# A nanobody against the strand and helix surface of PurS

A phenylalanine sits on the last β-strand of PurS, a large aromatic side chain with a threonine and two valines for near neighbours. The protein, from Actinomycetota, is a subunit of phosphoribosylformylglycinamidine synthase, an enzyme of purine biosynthesis. Every structure and outcome here was computed, with a predicted interface score rather than an experiment deciding each comparison.

The target sequence: MRVVVSITRKDGLSDPEGATTAKALRQLGYPVGEVHFGRTITLEVDAADAAAARAAATDMCTRLLANPVIEDFTVFVSEGEAVR

The starting nanobody (VHH): QVQLQESGGGLVQAGGSLRLSCAASGHTFSLKIAGWFRQAPGKEREFVGAILLFDGFTSYADSVKDRFTISRDNAKNTVYLEMNNLKPEDTAVYYCAAVNRYIQSYSEPEAYKYWGQGTQVTVSS

Folding the sequences together gives this model.
């Protein structure tokens, strides 16, 4: 099953890459506000059903793919019907 | 600070189609996930489906999979629910919901911060 994981920093926490990028863009003259970085991870999970795939991917996020102290994440399970 | 308004509800015969809209206003830039829920009389609010607003990926409840489609129009700050092959058991008040962070429990109503007032969908036999 195809799984999509979306990850970004929790609201109110610093984003050092975002802050550095925003400063650089302003120094180049671009009128930007805050810049925030996130990531999307797409993976195939060999699981019996969508619930099992979601549980496995959630465990992967809490143990490896995300840092749950500083990041929010969500897991979407695609069964080949998701719109891109 | 975010307001949601559903529209497009009404009466339709079984096997018919209907398209609901959810227009968002206010600080909509921060929204991450939108969801559709429904509630039939005497029942608890039921998850219908959700969309990741940035990526457009969708997830659906099993009862509506293959019949319902969620989409978005970012230029209009609007999310749609296209309902096909409607059945009498789809009769409910349909609610649009949204949240400004990624959440694990997007099928749970309590995870959403902003809610519309609902639109009635009635499917006659």
């Amino acid at each position: 099953m195809r799984v999509v994981v979306s990850i970004t920093r929790k609201d109110g926490l610093s984003d050092p890459e975002g802050a550095t990028t925003a400063k650089a863009l302003r120094q180049l003259g671009y009128p930007v506000g805050e810049v925030h970085f996130g990531r999307t991870i797409t993976l195939e999970v060999d699981a019996a059903d969508a619930a099992a795939a979601r549980a496995a991917a959630t465990d992967m996020c809490t143990r490896l793919l995300a840092n749950p102290v500083i990041e929010d994440f969500t897991v979407f399970v695609s069964e080949g019907e998701a719109v891109r | 600070q975010v307001q949601l308004q559903e529209s497009g509800g009404g009466l339709v015969q079984a096997g018919g189609s209907l398209r609901l809209s959810c227009a968002a206003s206010g600080h909509t830039f921060s929204l991450k996930i939108a969801g559709w829920f429904r509630q039939a009389p005497g029942k608890e609010r039921e998850f219908v489906g959700a969309i990741l607003l940035f990526d457009g990926f969708t997830s659906y409840a099993d009862s509506v999979k293959d019949r319902f489609t969620i989409s978005r129009d970012n230029a209009k700050n609007t999310v749609y629910l296209e309902m096909n092959n409607l059945k009498p058991e789809d009769t409910a008040v349909y609610y649009c919901a949204a949240v400004n962070r990624y959440i694990q429990s997007y099928s749970e109503p309590e995870a959403y911060k902003y809610w519309g007032q609902g639109t009635q969908v009635t499917v006659s036999s």

Residues are numbered sequentially along each chain, without an antibody numbering scheme. The phenylalanine is the target's F76. Substitutions always refer to the binder, and each design was built on the best design so far and compared with it.

## The CDR2 and CDR3 loops

The starting nanobody could not be placed on the target with confidence, so its residues had no reliable contacts. The first design made L52->Y in CDR2, which was disfavored by the calculation. The binding mode stayed uncertain, leaving no structural explanation, and leucine was retained.

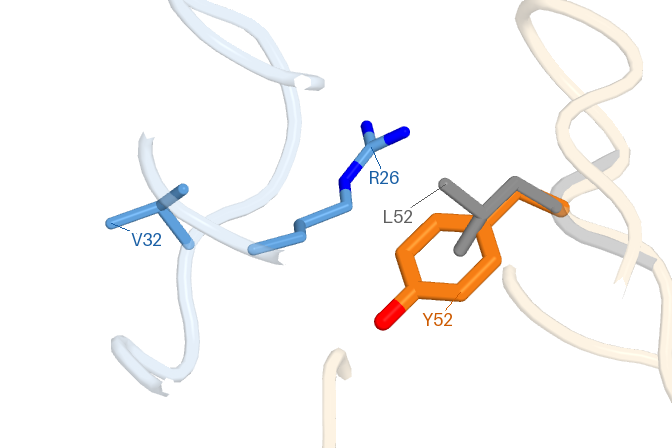
L52->Y near target R26 and V32, with the old binder laid onto the new pose and, as in all close-ups, the old side chain gray, the new one orange and target residues blue. Dashes in these pictures mark polar contacts in a single prediction; the text follows the consensus of the predictions, so the two can differ.

D55->K reversed a charge in the same loop, again at a residue with no known partner. The score was essentially unchanged. The nanobody still had no settled position, and the lysine was not kept.

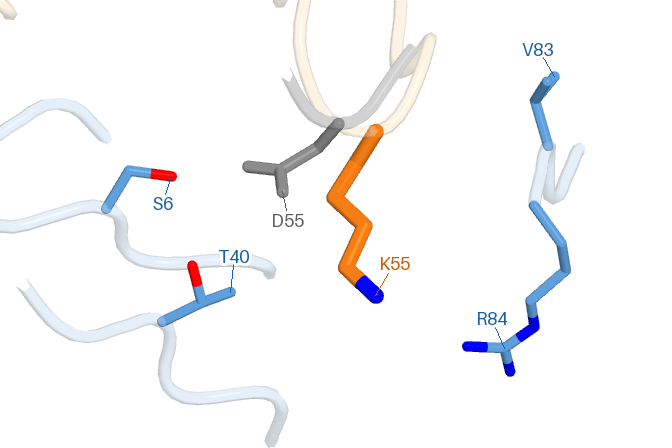
D55->K with target S6, T40, V83 and R84.

In CDR3, Y102->S replaced a large aromatic side chain with a small polar one. This design was inferior by the score. Losing bulk may have removed useful packing surface, but neither model was reliable enough to show it.

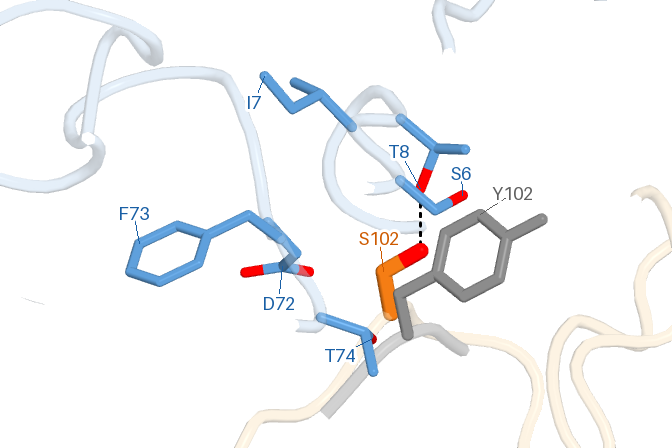
Y102->S with target S6, I7, T8, D72, F73 and T74.

S59->K + R101->I added a positive charge to CDR2 and took one from CDR3. The pair was expected to hurt binding. With the complex still undefined and both substitutions made together, neither could be singled out.

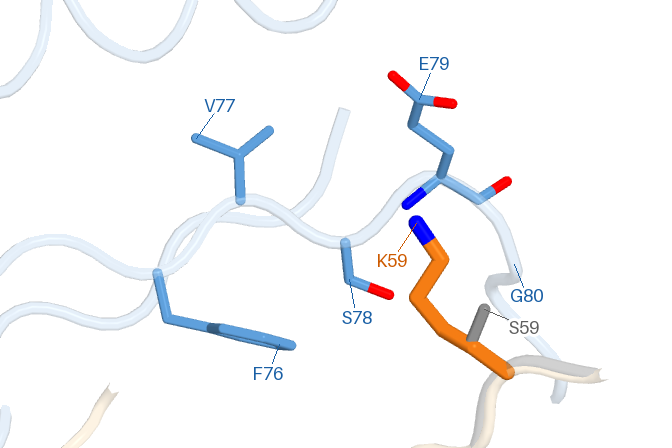
S59->K, the old binder laid onto the new pose, with target F76, V77, S78, E79 and G80.

S59->G then removed the serine side chain on its own. The calculation disfavored this too. Glycine makes a backbone more flexible, which may have been the cost, though there were no dependable contacts to check.

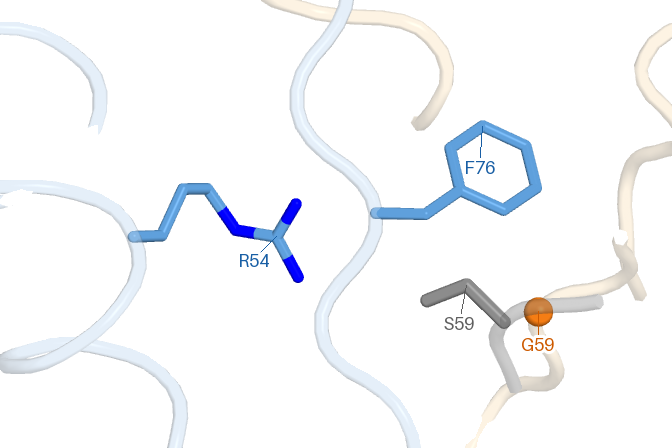
S59->G with target R54 and F76.

Still working from the starting sequence, the next design combined F57->V in CDR2 with S105->D in CDR3. It was superior by the score and became the best design so far, the first with a credible pose. Binder V57 packed against target V4 and F76, while D105 had no consistent partner. A compact hydrophobic side chain plausibly suited that nonpolar patch, but the aspartate could have acted through the shape of its loop, so the credit belonged to the pair.

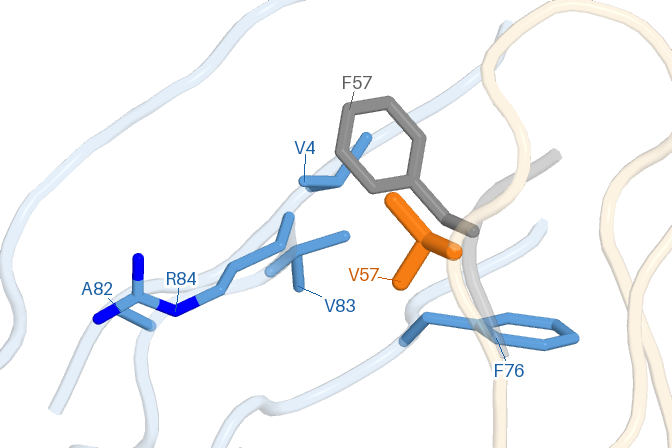
F57->V with target V4, F76, A82, V83 and R84.

## Around target F73, R54 and F76

Q104->P replaced a CDR3 glutamine that rested against target F73. The substitution was expected to hurt, and it was dropped. The prediction no longer settled on a pose. Proline restricts the backbone and lacks an amide hydrogen, so it may have distorted the loop as well as removing the glutamine's packing.

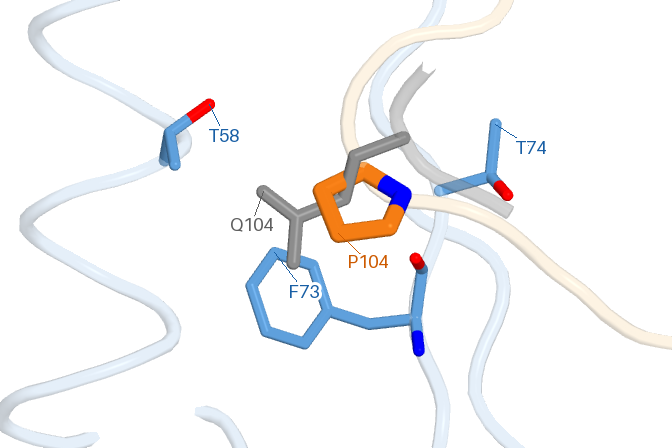
Q104->P with target T58, F73 and T74.

S107->D changed a CDR3 serine that made no lasting contact with the target. The calculation strongly favored it, and it was carried forward. The aspartate formed a salt bridge with R54 on the target's helix. Binder Y106 now also packed against that arginine, and I33 in CDR1 reached target F76. The charge pair probably anchored this end of CDR3 and helped the surrounding residues to seat.

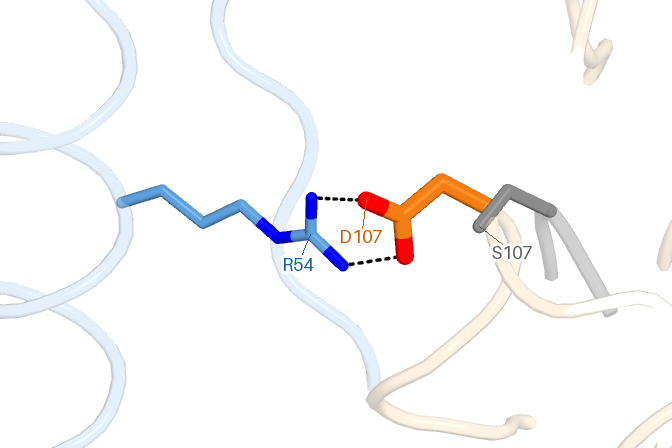
S107->D with target R54.

T58->N altered a CDR2 residue that only grazed target F76 and V77. It made no appreciable difference, so threonine stayed. The asparagine brushed the same residues just as lightly, as one might expect at the margin of an interface.

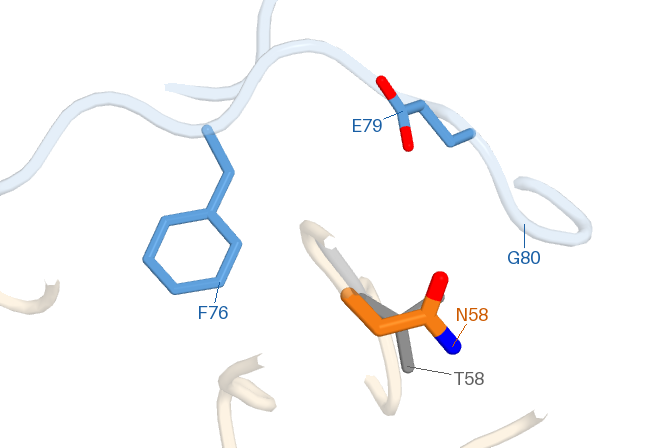
T58->N with target F76, E79 and G80.

Y106->E replaced a tyrosine that lay against target R54 and F76 and hydrogen-bonded to the backbone of V75. This design was far inferior by the score and was discarded. The glutamate formed its own salt bridge with R54 and still touched F76, but the backbone hydrogen bond was gone. So were the bridge from binder D107 to R54 and the packing of I33 on F76. The new acid seems merely to have displaced the existing one, at the price of a ring that could lie along the arginine and reach the strand with its hydroxyl.

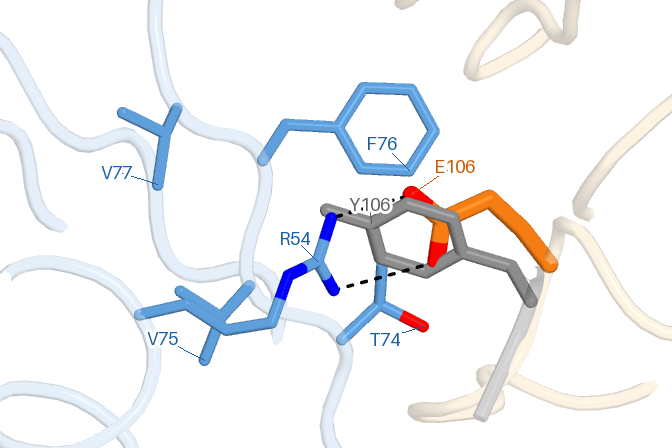
Y106->E with target R54, T74, V75, F76 and V77.

## The sheet around target S6 and T74

D55->E + N100->K + Y102->L changed both loops at once. Binder D55 had only skimmed target V4 and T40, and N100 had no regular partner. Y102 had covered a broad patch made of target S6, I7, T8, D72, F73 and T74. The combination was expected to help and became the best design so far.

The longer E55 packed on target T40 and hydrogen-bonded to both it and S6. L102 covered the same patch as the tyrosine had, and K100 remained without a steady contact. Elsewhere, binder L52 gained packing on target S6 and T74 and framework K65 met E79, while I33 let go of F76 and R101 of D72. The glutamate's extra reach was one plausible contribution, but no design separated these substitutions.

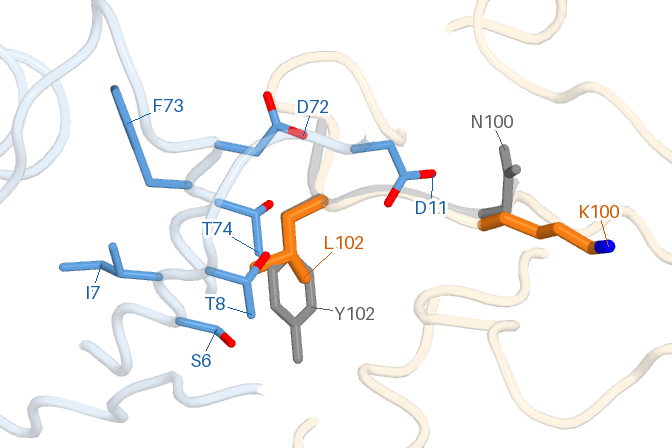
Y102->L and N100->K with target S6, I7, T8, D11, D72, F73 and T74.

F54->S removed a CDR2 aromatic ring that had no consistent contact with the target. The result was superior by the score, and the serine was carried forward. It only just reached target S6, while the neighbouring E55 traded its hydrogen bond to S6 for packing on V4. These small shifts did not clearly explain the gain, though shedding an unused bulky group may have let the loop settle.

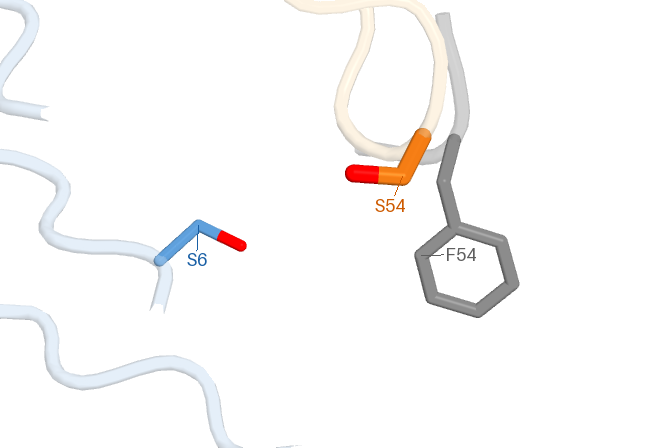
Binder F54->S with target S6.

L102->K put a positive charge in place of the leucine spanning target S6 to T8 and D72 to T74. The calculation disfavored it, and leucine stayed. The lysine hydrogen-bonded to S6 and kept most of the packing, but lost I7 and made no salt bridge with D72. Binder E55 regained its bond to S6 and Q104 bonded to the backbone of F73, whereas E55 left V4 and K65 lost a salt bridge with E79. The added hydrogen bonds probably did not repay the cost of partly burying a charge.

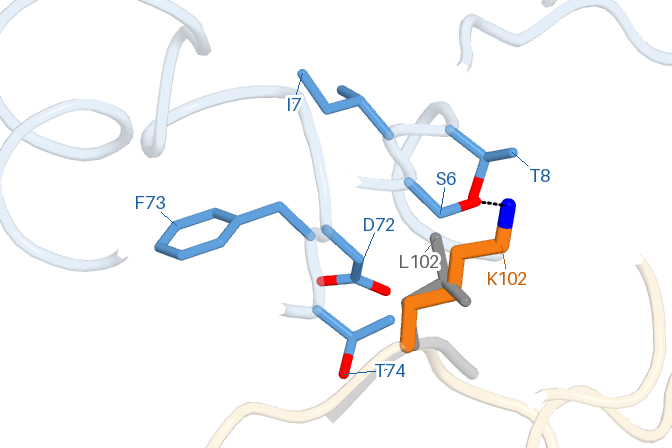
L102->K with target S6, I7, T8, D72, F73 and T74.

S59->A took the hydroxyl from a CDR2 serine that packed against target F76. The calculation was indifferent, and serine was retained. Alanine made the same contact, suggesting that the hydroxyl mattered little. Together with the earlier glycine result, this hinted that a small side chain was preferable to none, although that design had lacked a reliable pose.

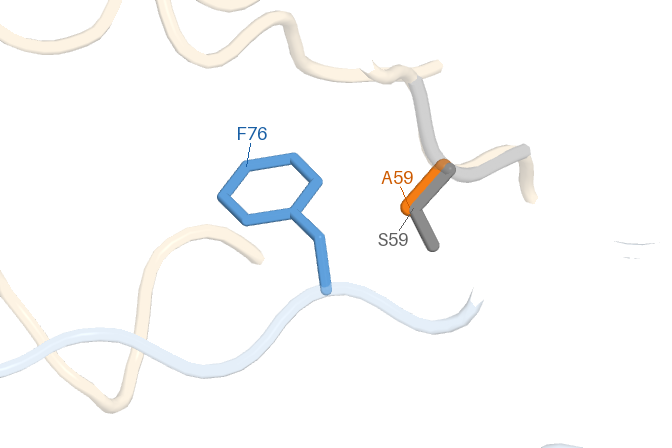
S59->A with target F76.

L102->D tried the opposite charge on the patch that leucine covered. It was expected to hurt and was not kept. The aspartate hydrogen-bonded to target S6, T8 and T74 and to the T8 backbone, but it too lost I7. Binder K32 gained a bond to S6 and Y106 touched T74, while L52 lost T74 and E55 lost its bond to T40.

Stripping water from a carboxylate close to the target's acidic D72 was probably costly. With serine, lysine and aspartate all disfavored at position 102, this patch appeared to prefer a sizeable, largely nonpolar cover despite its many hydroxyl groups.

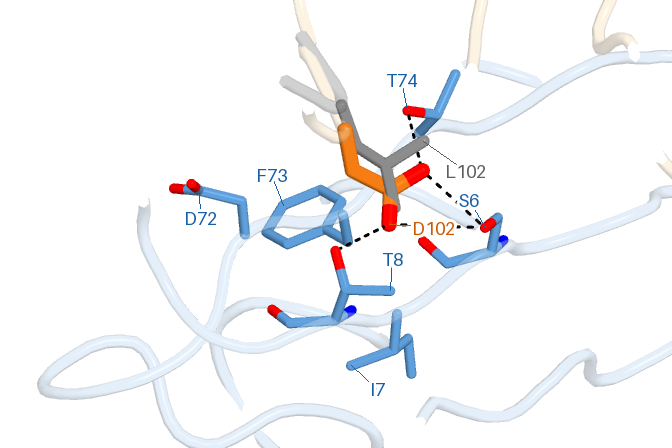
L102->D with target S6, I7, T8, D72, F73 and T74.

## CDR2 over target F76

A50->W + I51->W introduced adjacent tryptophans where alanine had packed on target F76 and isoleucine had touched it lightly. The pair was strongly disfavored by the calculation and was dropped. No trustworthy pose remained. There was probably no room for so much bulk, either against F76 or within the nanobody's own fold, and the cost could not be assigned to one tryptophan.

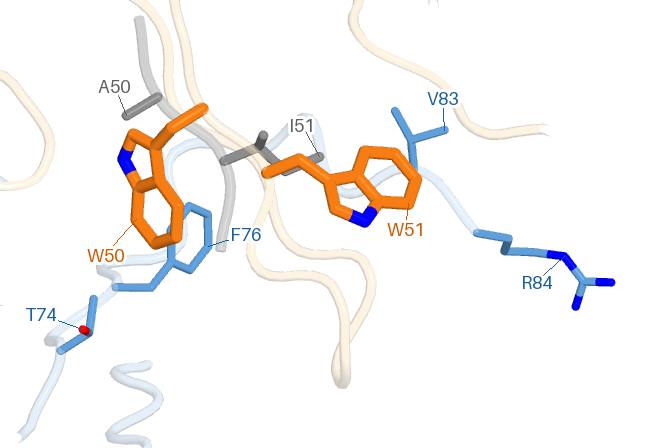
A50->W and I51->W with target T74, F76, V83 and R84.

L52->V shortened a leucine that touched target S6, T74 and F76. This substitution was expected to hurt badly, and leucine was kept. Valine held on to F76 alone, and binder E55 lost its packing on V4. The shorter, β-branched side chain apparently could not span the neighbouring strands. Tyrosine had also been disfavored here, in the poorly defined starting complex, so leucine's particular size and shape may have been what mattered.

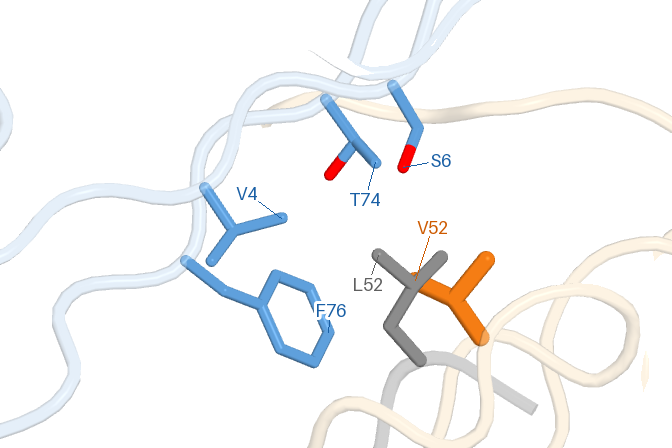
L52->V with target V4, S6, T74 and F76.

## What PurS asks of a binder

The best design overall was the one that introduced F54->S. It carried F54->S + D55->E + F57->V + N100->K + Y102->L + S105->D + S107->D, was far superior to the start by the score, and had a confidently predicted interface.

Its sequence: QVQLQESGGGLVQAGGSLRLSCAASGHTFSLKIAGWFRQAPGKEREFVGAILLSEGVTSYADSVKDRFTISRDNAKNTVYLEMNNLKPEDTAVYYCAAVKRLIQDYDEPEAYKYWGQGTQVTVSS

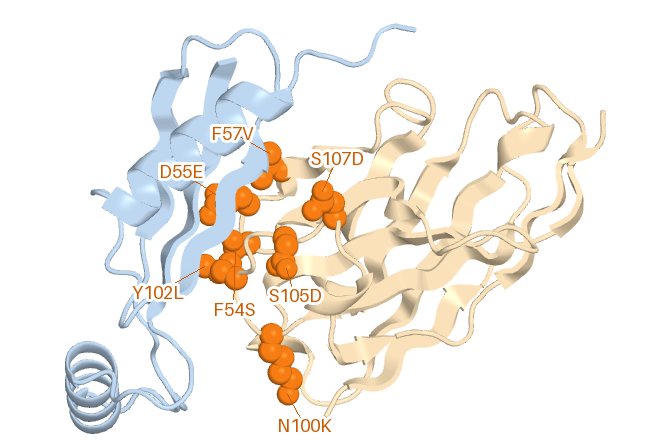
The whole final complex, with the target pale blue, the binder pale orange and side chains that differ from the start as orange spheres.

In the final model, target F76 was ringed by binder I33, A50, L52, V57, S59 and Y106. CDR3 followed the same strand, with a backbone hydrogen bond from I103 to T74 and with Q104 against F73. Binder R101 formed a salt bridge with target D72, though close to the like-charged K10, and binder K65 paired with target E79. The contacts of I33, R101 and K65 came and went between models and deserved less weight.

The predictions favored close-fitting side chains around target F76: leucine at binder position 52 to reach across to S6 and T74, a compact hydrophobic residue such as valine at 57, and small residues at 50 and 59. They favored a sizeable nonpolar residue at 102 to cover the sheet. At target R54, they favored an aspartate at 107 beside a tyrosine at 106 that also bonded to the V75 backbone. Glutamate at 55, reaching target T40, belonged to a favored combination, and serine was preferred to phenylalanine at binder position 54.

The calculation argued against paired tryptophans at 50 and 51, a shorter or aromatic residue at 52, glycine at 59, either charge at 102, proline at 104 and an acid in place of the tyrosine at 106. On this surface, the predictions favored keeping the packing intact and adding charge where the target offered an unclaimed partner.